# Designing a minibinder against a Methanosarcina ferritin-like protein

The target is a ferritin-like diiron domain-containing protein from Methanosarcina.

Target sequence: MKKMTEQHLINAFGGESQAHMRYLHFGNQAEKEKFTNVARLFRAISHAEYVHAGDHYKALKHLNGGFVANSMTVFREFPKGELIL

Starting minibinder: QSPSSLPAEIGQEGVDAIEEIKKKVEEDPSNEGKKEELKKIFPEEIFKKMKELVKNGKIDELEKLLDEHSDVVRKFIEFLIENR

Structure prediction before any mutation:
Amino acid sequence: MKKMTEQHLINAFGGESQAHMRYLHFGNQAEKEKFTNVARLFRAISHAEYVHAGDHYKALKHLNGGFVANSMTVFREFPKGELIL
Amino acid sequence: QSPSSLPAEIGQEGVDAIEEIKKKVEEDPSNEGKKEELKKIFPEEIFKKMKELVKNGKIDELEKLLDEHSDVVRKFIEFLIENR
């Protein structure tokens, strides 16, 4: 039971942290291209993820004094398609 | 001029982000009042149009849609901030 709670927090923190950065960068690109409303929307979504990730990080810190970044999982979930250069 | 540099990553990932927020609000029993509030401020027809435009990479049309519904966008952003 403690391991399931900890694993849930790890997964949530990791997913929300990644989502925060993706939506932040998307919003910034939209602003550069003058899509101001798109930029506002995705930056707001990014901030919600930032707050949620922070809450899950605090819960992990309370349980075990920190978290372990799951960088191997993040890279193994990288899309298999080729990036267009 | 080339199409927008906002590529296919906008498509499904953007749709997924919006749907995940809506799903989290709808699935939490403690959020029942928030679920009804979200339905009132974000009509399903506008949500469907947004998803199609994002999915197809039509960001200039999405920008126009959001501008035409600026009150909906503002209320949705306020909802996200208040109900994190």
């Amino acid at each position: 039971m403690k391991k399931m709670t900890e694993q849930h927090l790890i997964n949530a923190f990791g997913g929300e942290s990644q989502a925060h950065m993706r939506y932040l960068h998307f919003g910034n690109q939209a602003e550069k291209e003058k899509f101001t409303n798109v930029a506002r929307l995705f930056r707001a979504i990014s901030h919600a993820e930032y707050v949620h990730a922070g809450d899950h990080y605090k819960a992990l810190k309370h349980l075990n004094g920190g978290f372990v970044a799951n960088s191997m999982t993040v890279f193994r979930e990288f899309p298999k398609g080729e990036l267009i250069l | 001029q080339s199409p927008s540099s906002l590529p296919a990553e906008i498509g499904q990932e953007g749709v997924d982000a919006i749907e995940e927020i809506k799903k989290k609000v709808e699935e939490d029993p403690s959020n029942e009042g928030k679920k009804e509030e979200l339905k009132k401020i974000f009509p399903e027809e506008i949500f469907k149009k947004m998803k199609e435009l994002v999915k197809n990479g039509k960001i200039d049309e999405l920008e126009k849609l959001l501008d035409e519904h600026s009150d909906v966008v503002r209320k949705f952003i306020e909802f996200l901030i208040e109900n994190r």

Every structure and binding outcome here is a computational prediction, and none has been measured.

1. The first variant is K24W+I81P. K24, in the binder's first helix, only grazes target E16, while I81, in its tail loop, has no stable contact. Predicted binding is stronger, and this becomes the current lead. W24 lies against target H52 and P81 against target A48 and V51, though binder R84 lets go of V51. A broad indole and a compact proline ring plausibly suit this end of the target helix, but their contributions are not separated here.

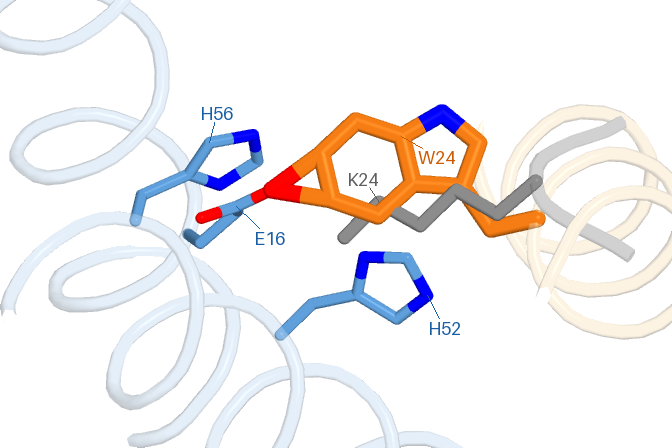
K24W near target E16, H52 and H56, with the old binder laid onto the new pose, the old side chain gray, the new one orange and target residues blue. Each close-up shows one of several predicted models, with close polar atoms joined by dashes; some don't hold up in repeat predictions, and the text doesn't count them.

2. G14L adds a side chain in the first helix, where glycine makes no lasting contact. The result is a large predicted gain, and the current lead now includes L14. The leucine nestles against target V38, L41 and F42, and the pose shifts, bringing binder E13 onto target F26 and F42. Covering a hydrophobic patch that glycine cannot reach is the likely benefit, and leucine also favors a helix more than glycine does.

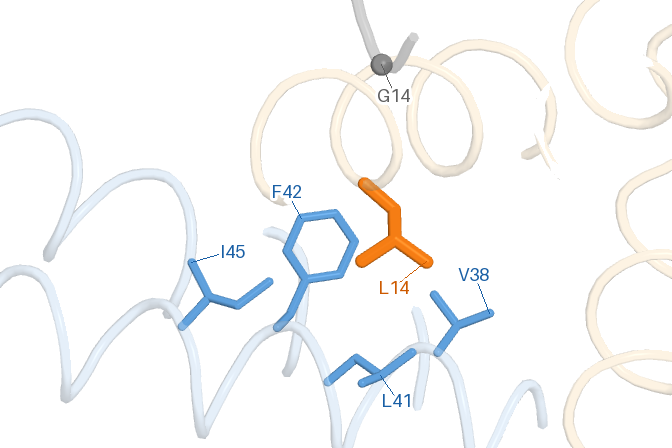
G14L with target V38, L41, F42 and I45, the old binder laid onto the new pose.

3. In D67S+F76L, the fourth-helix aspartate barely reaches target N37, while the fifth-helix phenylalanine rests on target L41 and I45. This variant ranks far lower in the predictions. L76 has no stable contact, S67 just brushes target A48, and the shifted binder loses the backbone hydrogen bond between its E82 and target H47. Removing the ring from a hydrophobic surface seems the likelier cause, although D67S may contribute.

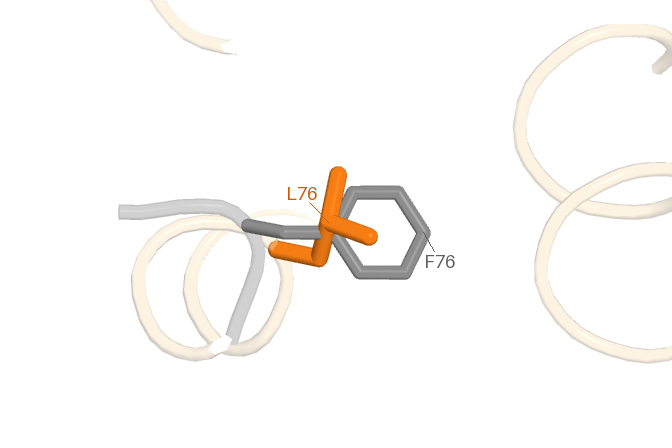
F76L, with the old binder laid onto the new pose and no target residue close enough to draw.

4. L66Y replaces a fourth-helix leucine that sits against target N37, V38 and L41. By the model, the variant is much less likely to bind. Y66 keeps those neighbors and adds a backbone hydrogen bond with N37, but the pose moves: binder L14, I59 and L62 come off target F42, F35 and V38, respectively. The site seems to suit leucine's particular shape, and the new bond apparently cannot make up for the disturbed packing.

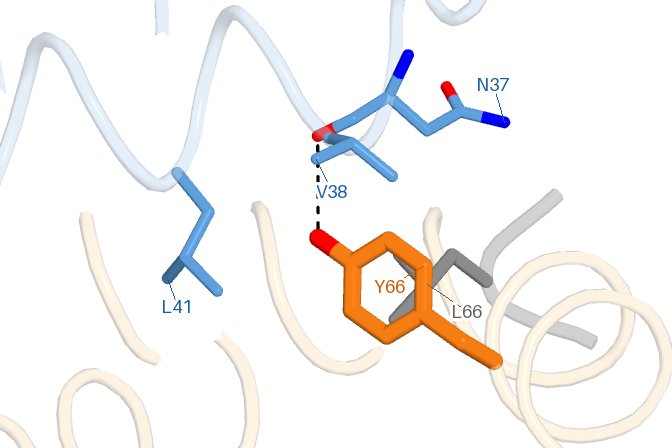
L66Y beside target N37, V38 and L41.

5. L6Y changes a residue near the start of the first helix that has no consistent target contact in the current lead. Predicted binding is about the same, so L6 stays. The tyrosine reaches target Q29, but resting a ring on a polar side chain at the rim probably adds little.

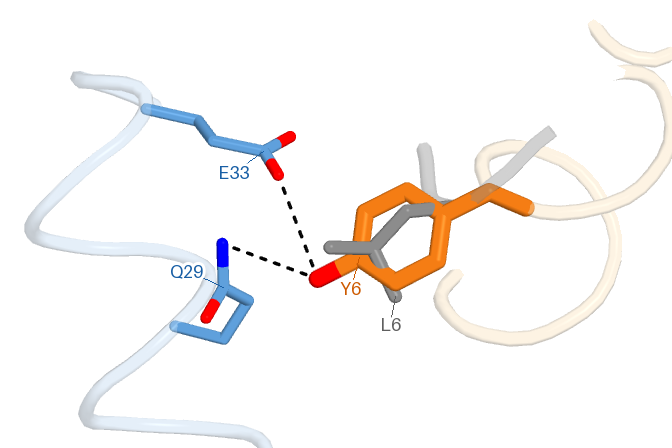
L6Y near target Q29 and E33.

6. P81M swaps out the tail proline that touches target A48 and V51. The predicted effect is negative. The binder adopts a different pose, with M81 against target F26 and F42. Proline restricts the backbone, so a more flexible tail may be worse at holding the earlier arrangement.

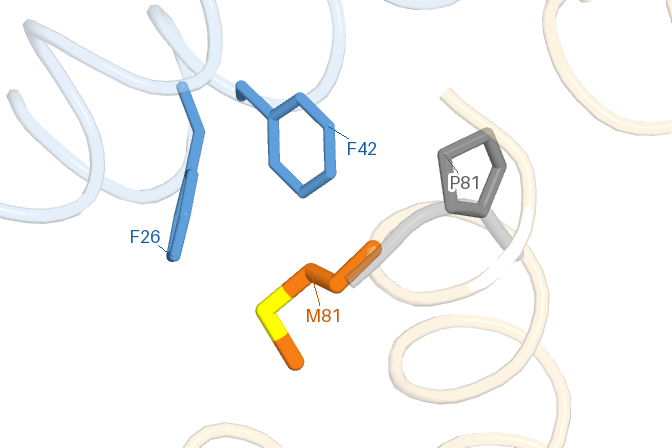
P81M with target F26 and F42, the old binder laid onto the new pose.

7. Next comes L14I+E63G. L14 covers target V38, L41 and F42. E63, in the fourth helix, lies along target F35, T36 and N37, hydrogen bonding to the backbone of T36, N37 and V38 and to the N37 side chain. Predicted binding is far weaker. I14 misses V38, and G63 hardly touches F35, although other binder residues pick up hydrogen bonds to N37. Both mutations give up packing and both are less favorable in a helix, so either could be responsible.

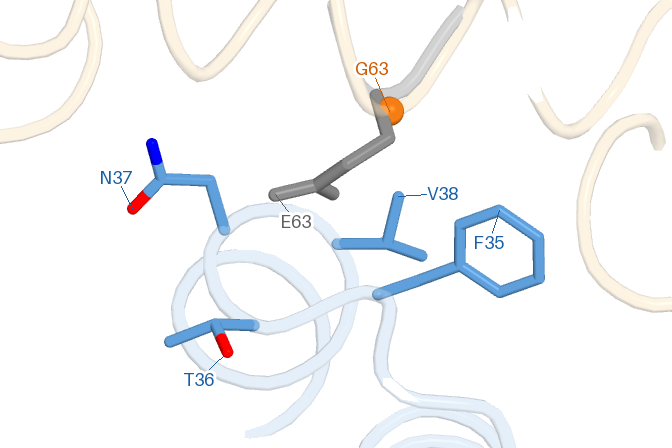
E63G beside target F35, T36, N37 and V38.

8. I21K+L66Y alters the first-helix isoleucine on target I45 along with the leucine on target N37, V38 and L41. The predicted loss is large. The model cannot place this binder with confidence, so there are no new contacts to interpret. A charged lysine looks a poor partner for I45, but L66Y already causes a large predicted loss alone, leaving the cost of I21K unknown.

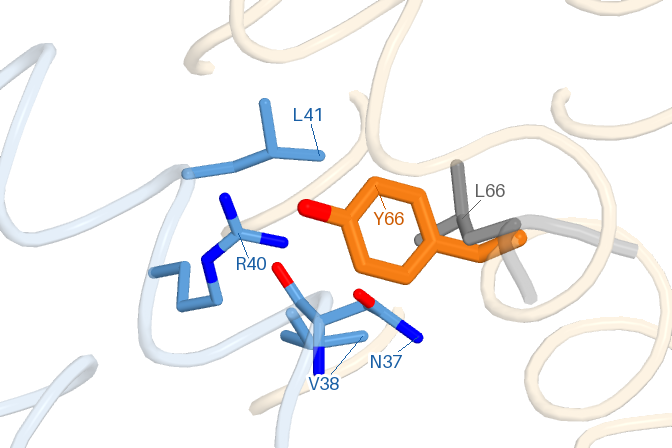
L66Y with target N37, V38, R40 and L41, the variant laid onto the earlier design's pose.

9. E63R reverses the charge of the glutamate that hydrogen bonds to the target's T36–V38 stretch. The predicted ranking hardly moves, and the current lead keeps E63. R63 retains only the packing on target F35, while binder L6 gains target A30 and F35 and binder I10 gains target F26. The glutamate's hydrogen bonds therefore appear dispensable, at least when a long, flexible side chain takes its place and packing grows elsewhere.

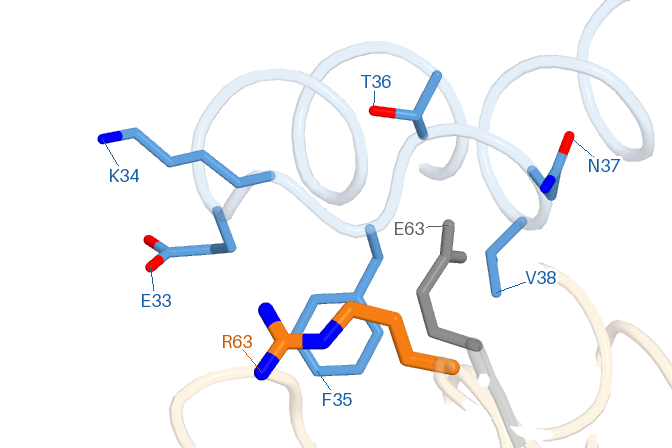
E63R alongside target residues E33 through V38.

10. E63W puts a large aromatic in place of the same glutamate, with its contacts from target F35 to V38. This time the model predicts much weaker binding. W63 touches F35 and V38, but binder L14 loses V38 and binder I21 loses target I45. Since arginine is tolerated without the glutamate's bonds, the likelier problem is rigid bulk that unsettles the hydrophobic center of the interface.

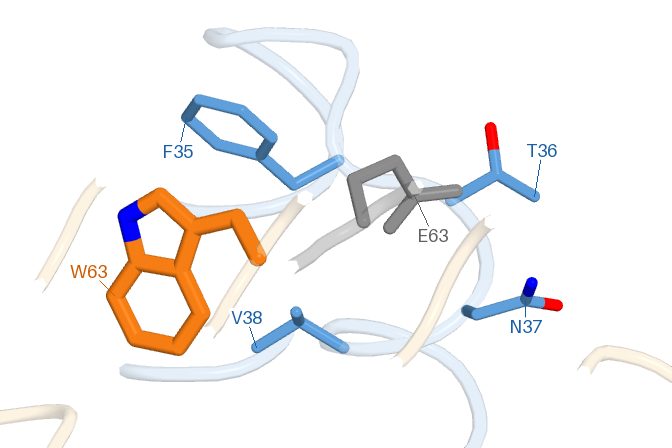
E63W beside target F35, T36, N37 and V38.

11. I59V+D60S shortens neighbors in the fourth helix. I59 leans on F35 in the target's loop, which D60 only skims. The predicted effect is neutral, and neither mutation is kept. V59 still meets F35 and S60 still skims it, suggesting that a smaller hydrophobic residue suffices at position 59.

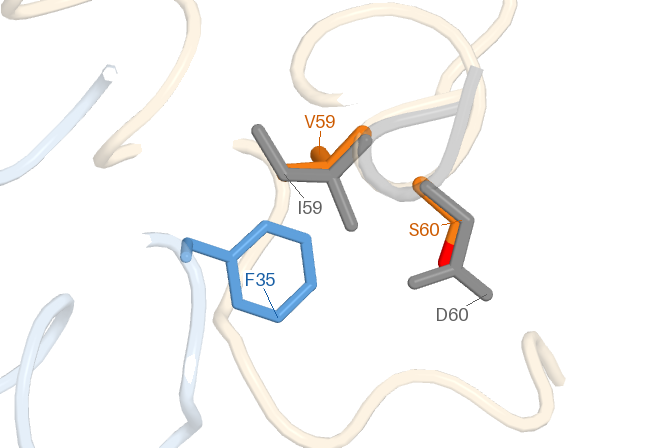
I59V+D60S next to target F35.

12. P81I restores the starting residue in place of the proline on target A48 and V51. By the model, this variant is less likely to bind. As with methionine, the pose changes and residue 81 lands on target F26 and F42. With both hydrophobic replacements behaving alike, proline's value probably lies in the shape it gives the tail.

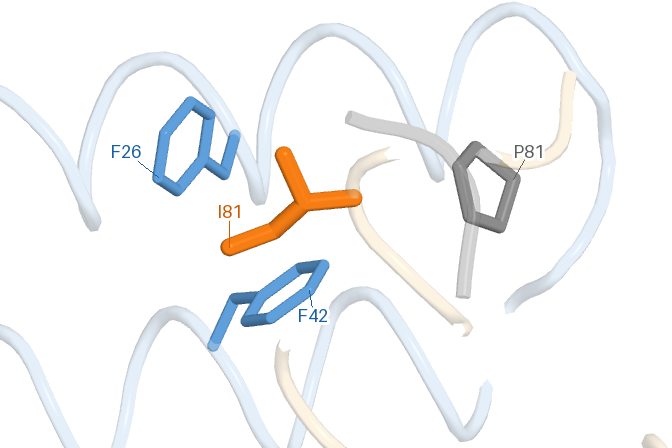
P81I with target F26 and F42, the old binder laid onto the new pose.

13. P7R+I21V changes the first helix at a proline touching target F35 and an isoleucine touching target I45. The predicted effect is positive, making this the current lead. R7 keeps F35 and forms a salt bridge with target E33, while V21 stays on I45. Binder I10, E13 and W24 also gain target F26, Y23 and A48, respectively, though I10 leaves F42. The charge pair is an appealing explanation, but the smaller valine may also help the helix settle.

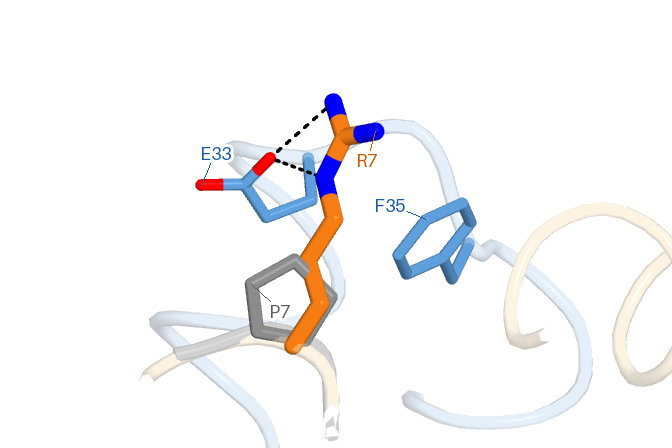
P7R near target E33 and F35.

14. R7W+I77T replaces that arginine, on target E33 and F35, and a fifth-helix isoleucine on target R40 and A44. The variant ranks lower in the predictions. W7 spreads across target Q29, A30, E33 and F35, trading the salt bridge for a hydrogen bond to E33, and T77 keeps only A44. The missing charge pair, the smaller and more polar threonine, or both may outweigh the tryptophan's wider reach.

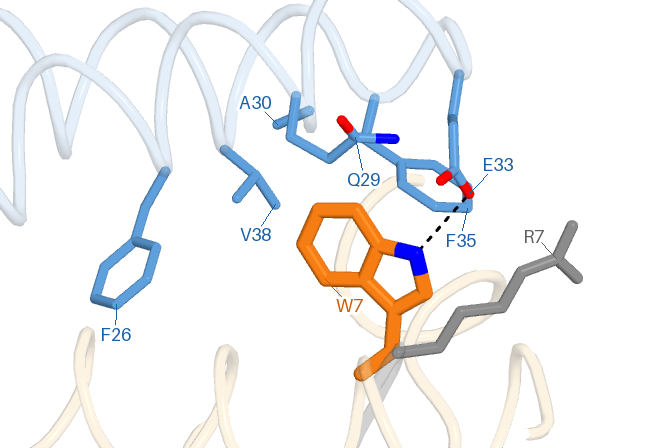
R7W among target F26, Q29, A30, E33, F35 and V38.

15. E9A+D60W changes a first-helix glutamate that scarcely meets target F26 and a fourth-helix aspartate that now rests on target F35. There is no clear predicted gain or loss, so the current lead stands. A9 remains marginal, while W60 lies against target K34 and F35. Extra bulk on this loop seems tolerated, with no evident reward.

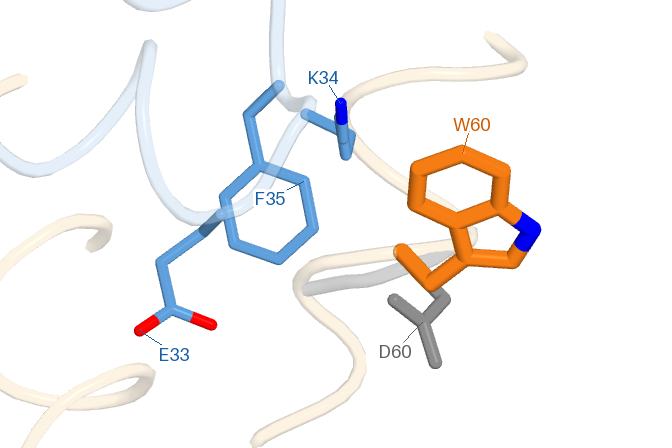
D60W beside target E33, K34 and F35.

16. In A17V+L66I, the first-helix alanine touches target Y23 and I45, and the leucine touches target N37, V38 and L41. Predicted binding drops sharply. V17 keeps its partners, but I66 loses V38, and binder E13, V21 and W24 lose target Y23, I45 and A48, respectively. Both new residues branch close to the backbone, so valine may prop the first helix away, or isoleucine may fit poorly where leucine sat. This pair cannot tell us which.

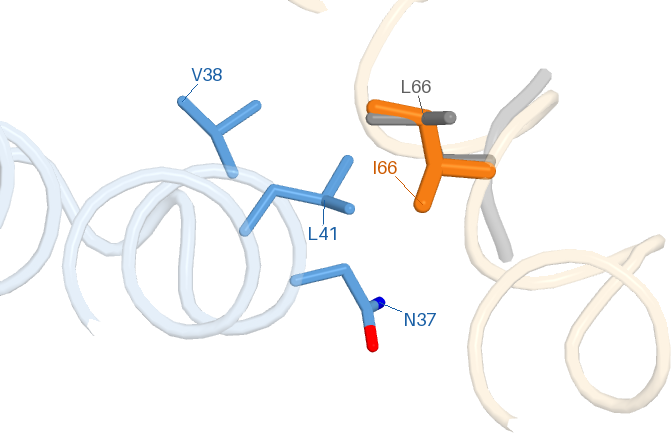
L66I beside target N37, V38 and L41.

17. S70Q lengthens a fifth-helix serine that has no regular contact with the target. Predicted binding is essentially unchanged, and S70 stays. Q70 hydrogen bonds to target N37 and R40, but such bonds may do little more than replace those the same groups make with water.

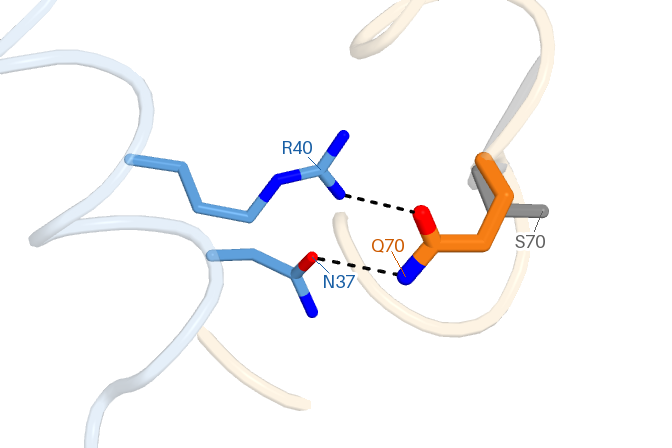
S70Q near target N37 and R40.

The best design overall is variant 13, which carries P7R+G14L+I21V+K24W+I81P. It has a confidently modelled interface and is predicted to be far more likely to bind than the starting design.

Final minibinder: QSPSSLRAEIGQELVDAIEEVKKWVEEDPSNEGKKEELKKIFPEEIFKKMKELVKNGKIDELEKLLDEHSDVVRKFIEFLPENR

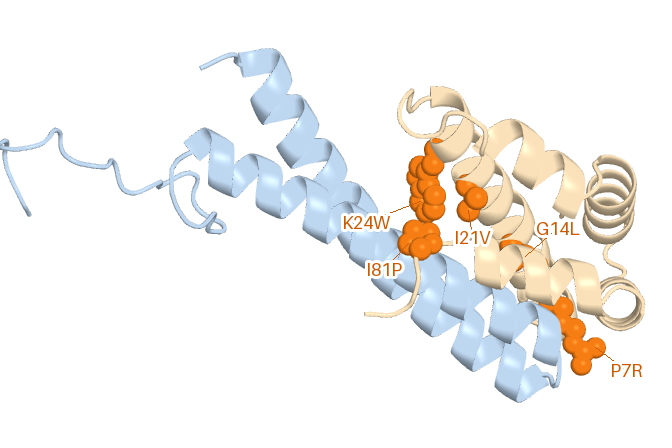
The final complex, with the target pale blue, the binder pale orange and side chains that differ from the start shown as orange spheres.

What the predictions favor for this target is well-fitted hydrophobic cover over its V38, L41, F42 and I45. On the binder, that means leucine at 14, the clearest single gain, and leucine at 66. It probably also means phenylalanine at 76, alanine at 17 and a modest hydrophobic residue at 21, although those positions change only in paired mutations.

Around that center, the model prefers binder P81 against target A48 and V51. It also supports W24 on target H52 and R7 beside target E33, neither tested alone. Binder position 63 accepts a long, flexible, charged residue of either sign, and isoleucine or valine at 59 covers target F35.

The predictions argue against tyrosine at binder position 66, tryptophan at 63, and methionine or isoleucine at 81. Glycine at 63 and early-branching side chains at 14, 17 and 66 are suspect too, with less certainty. Extra contacts at positions 6, 60 and 70 bring no clear predicted benefit, so preserving the central packing comes first.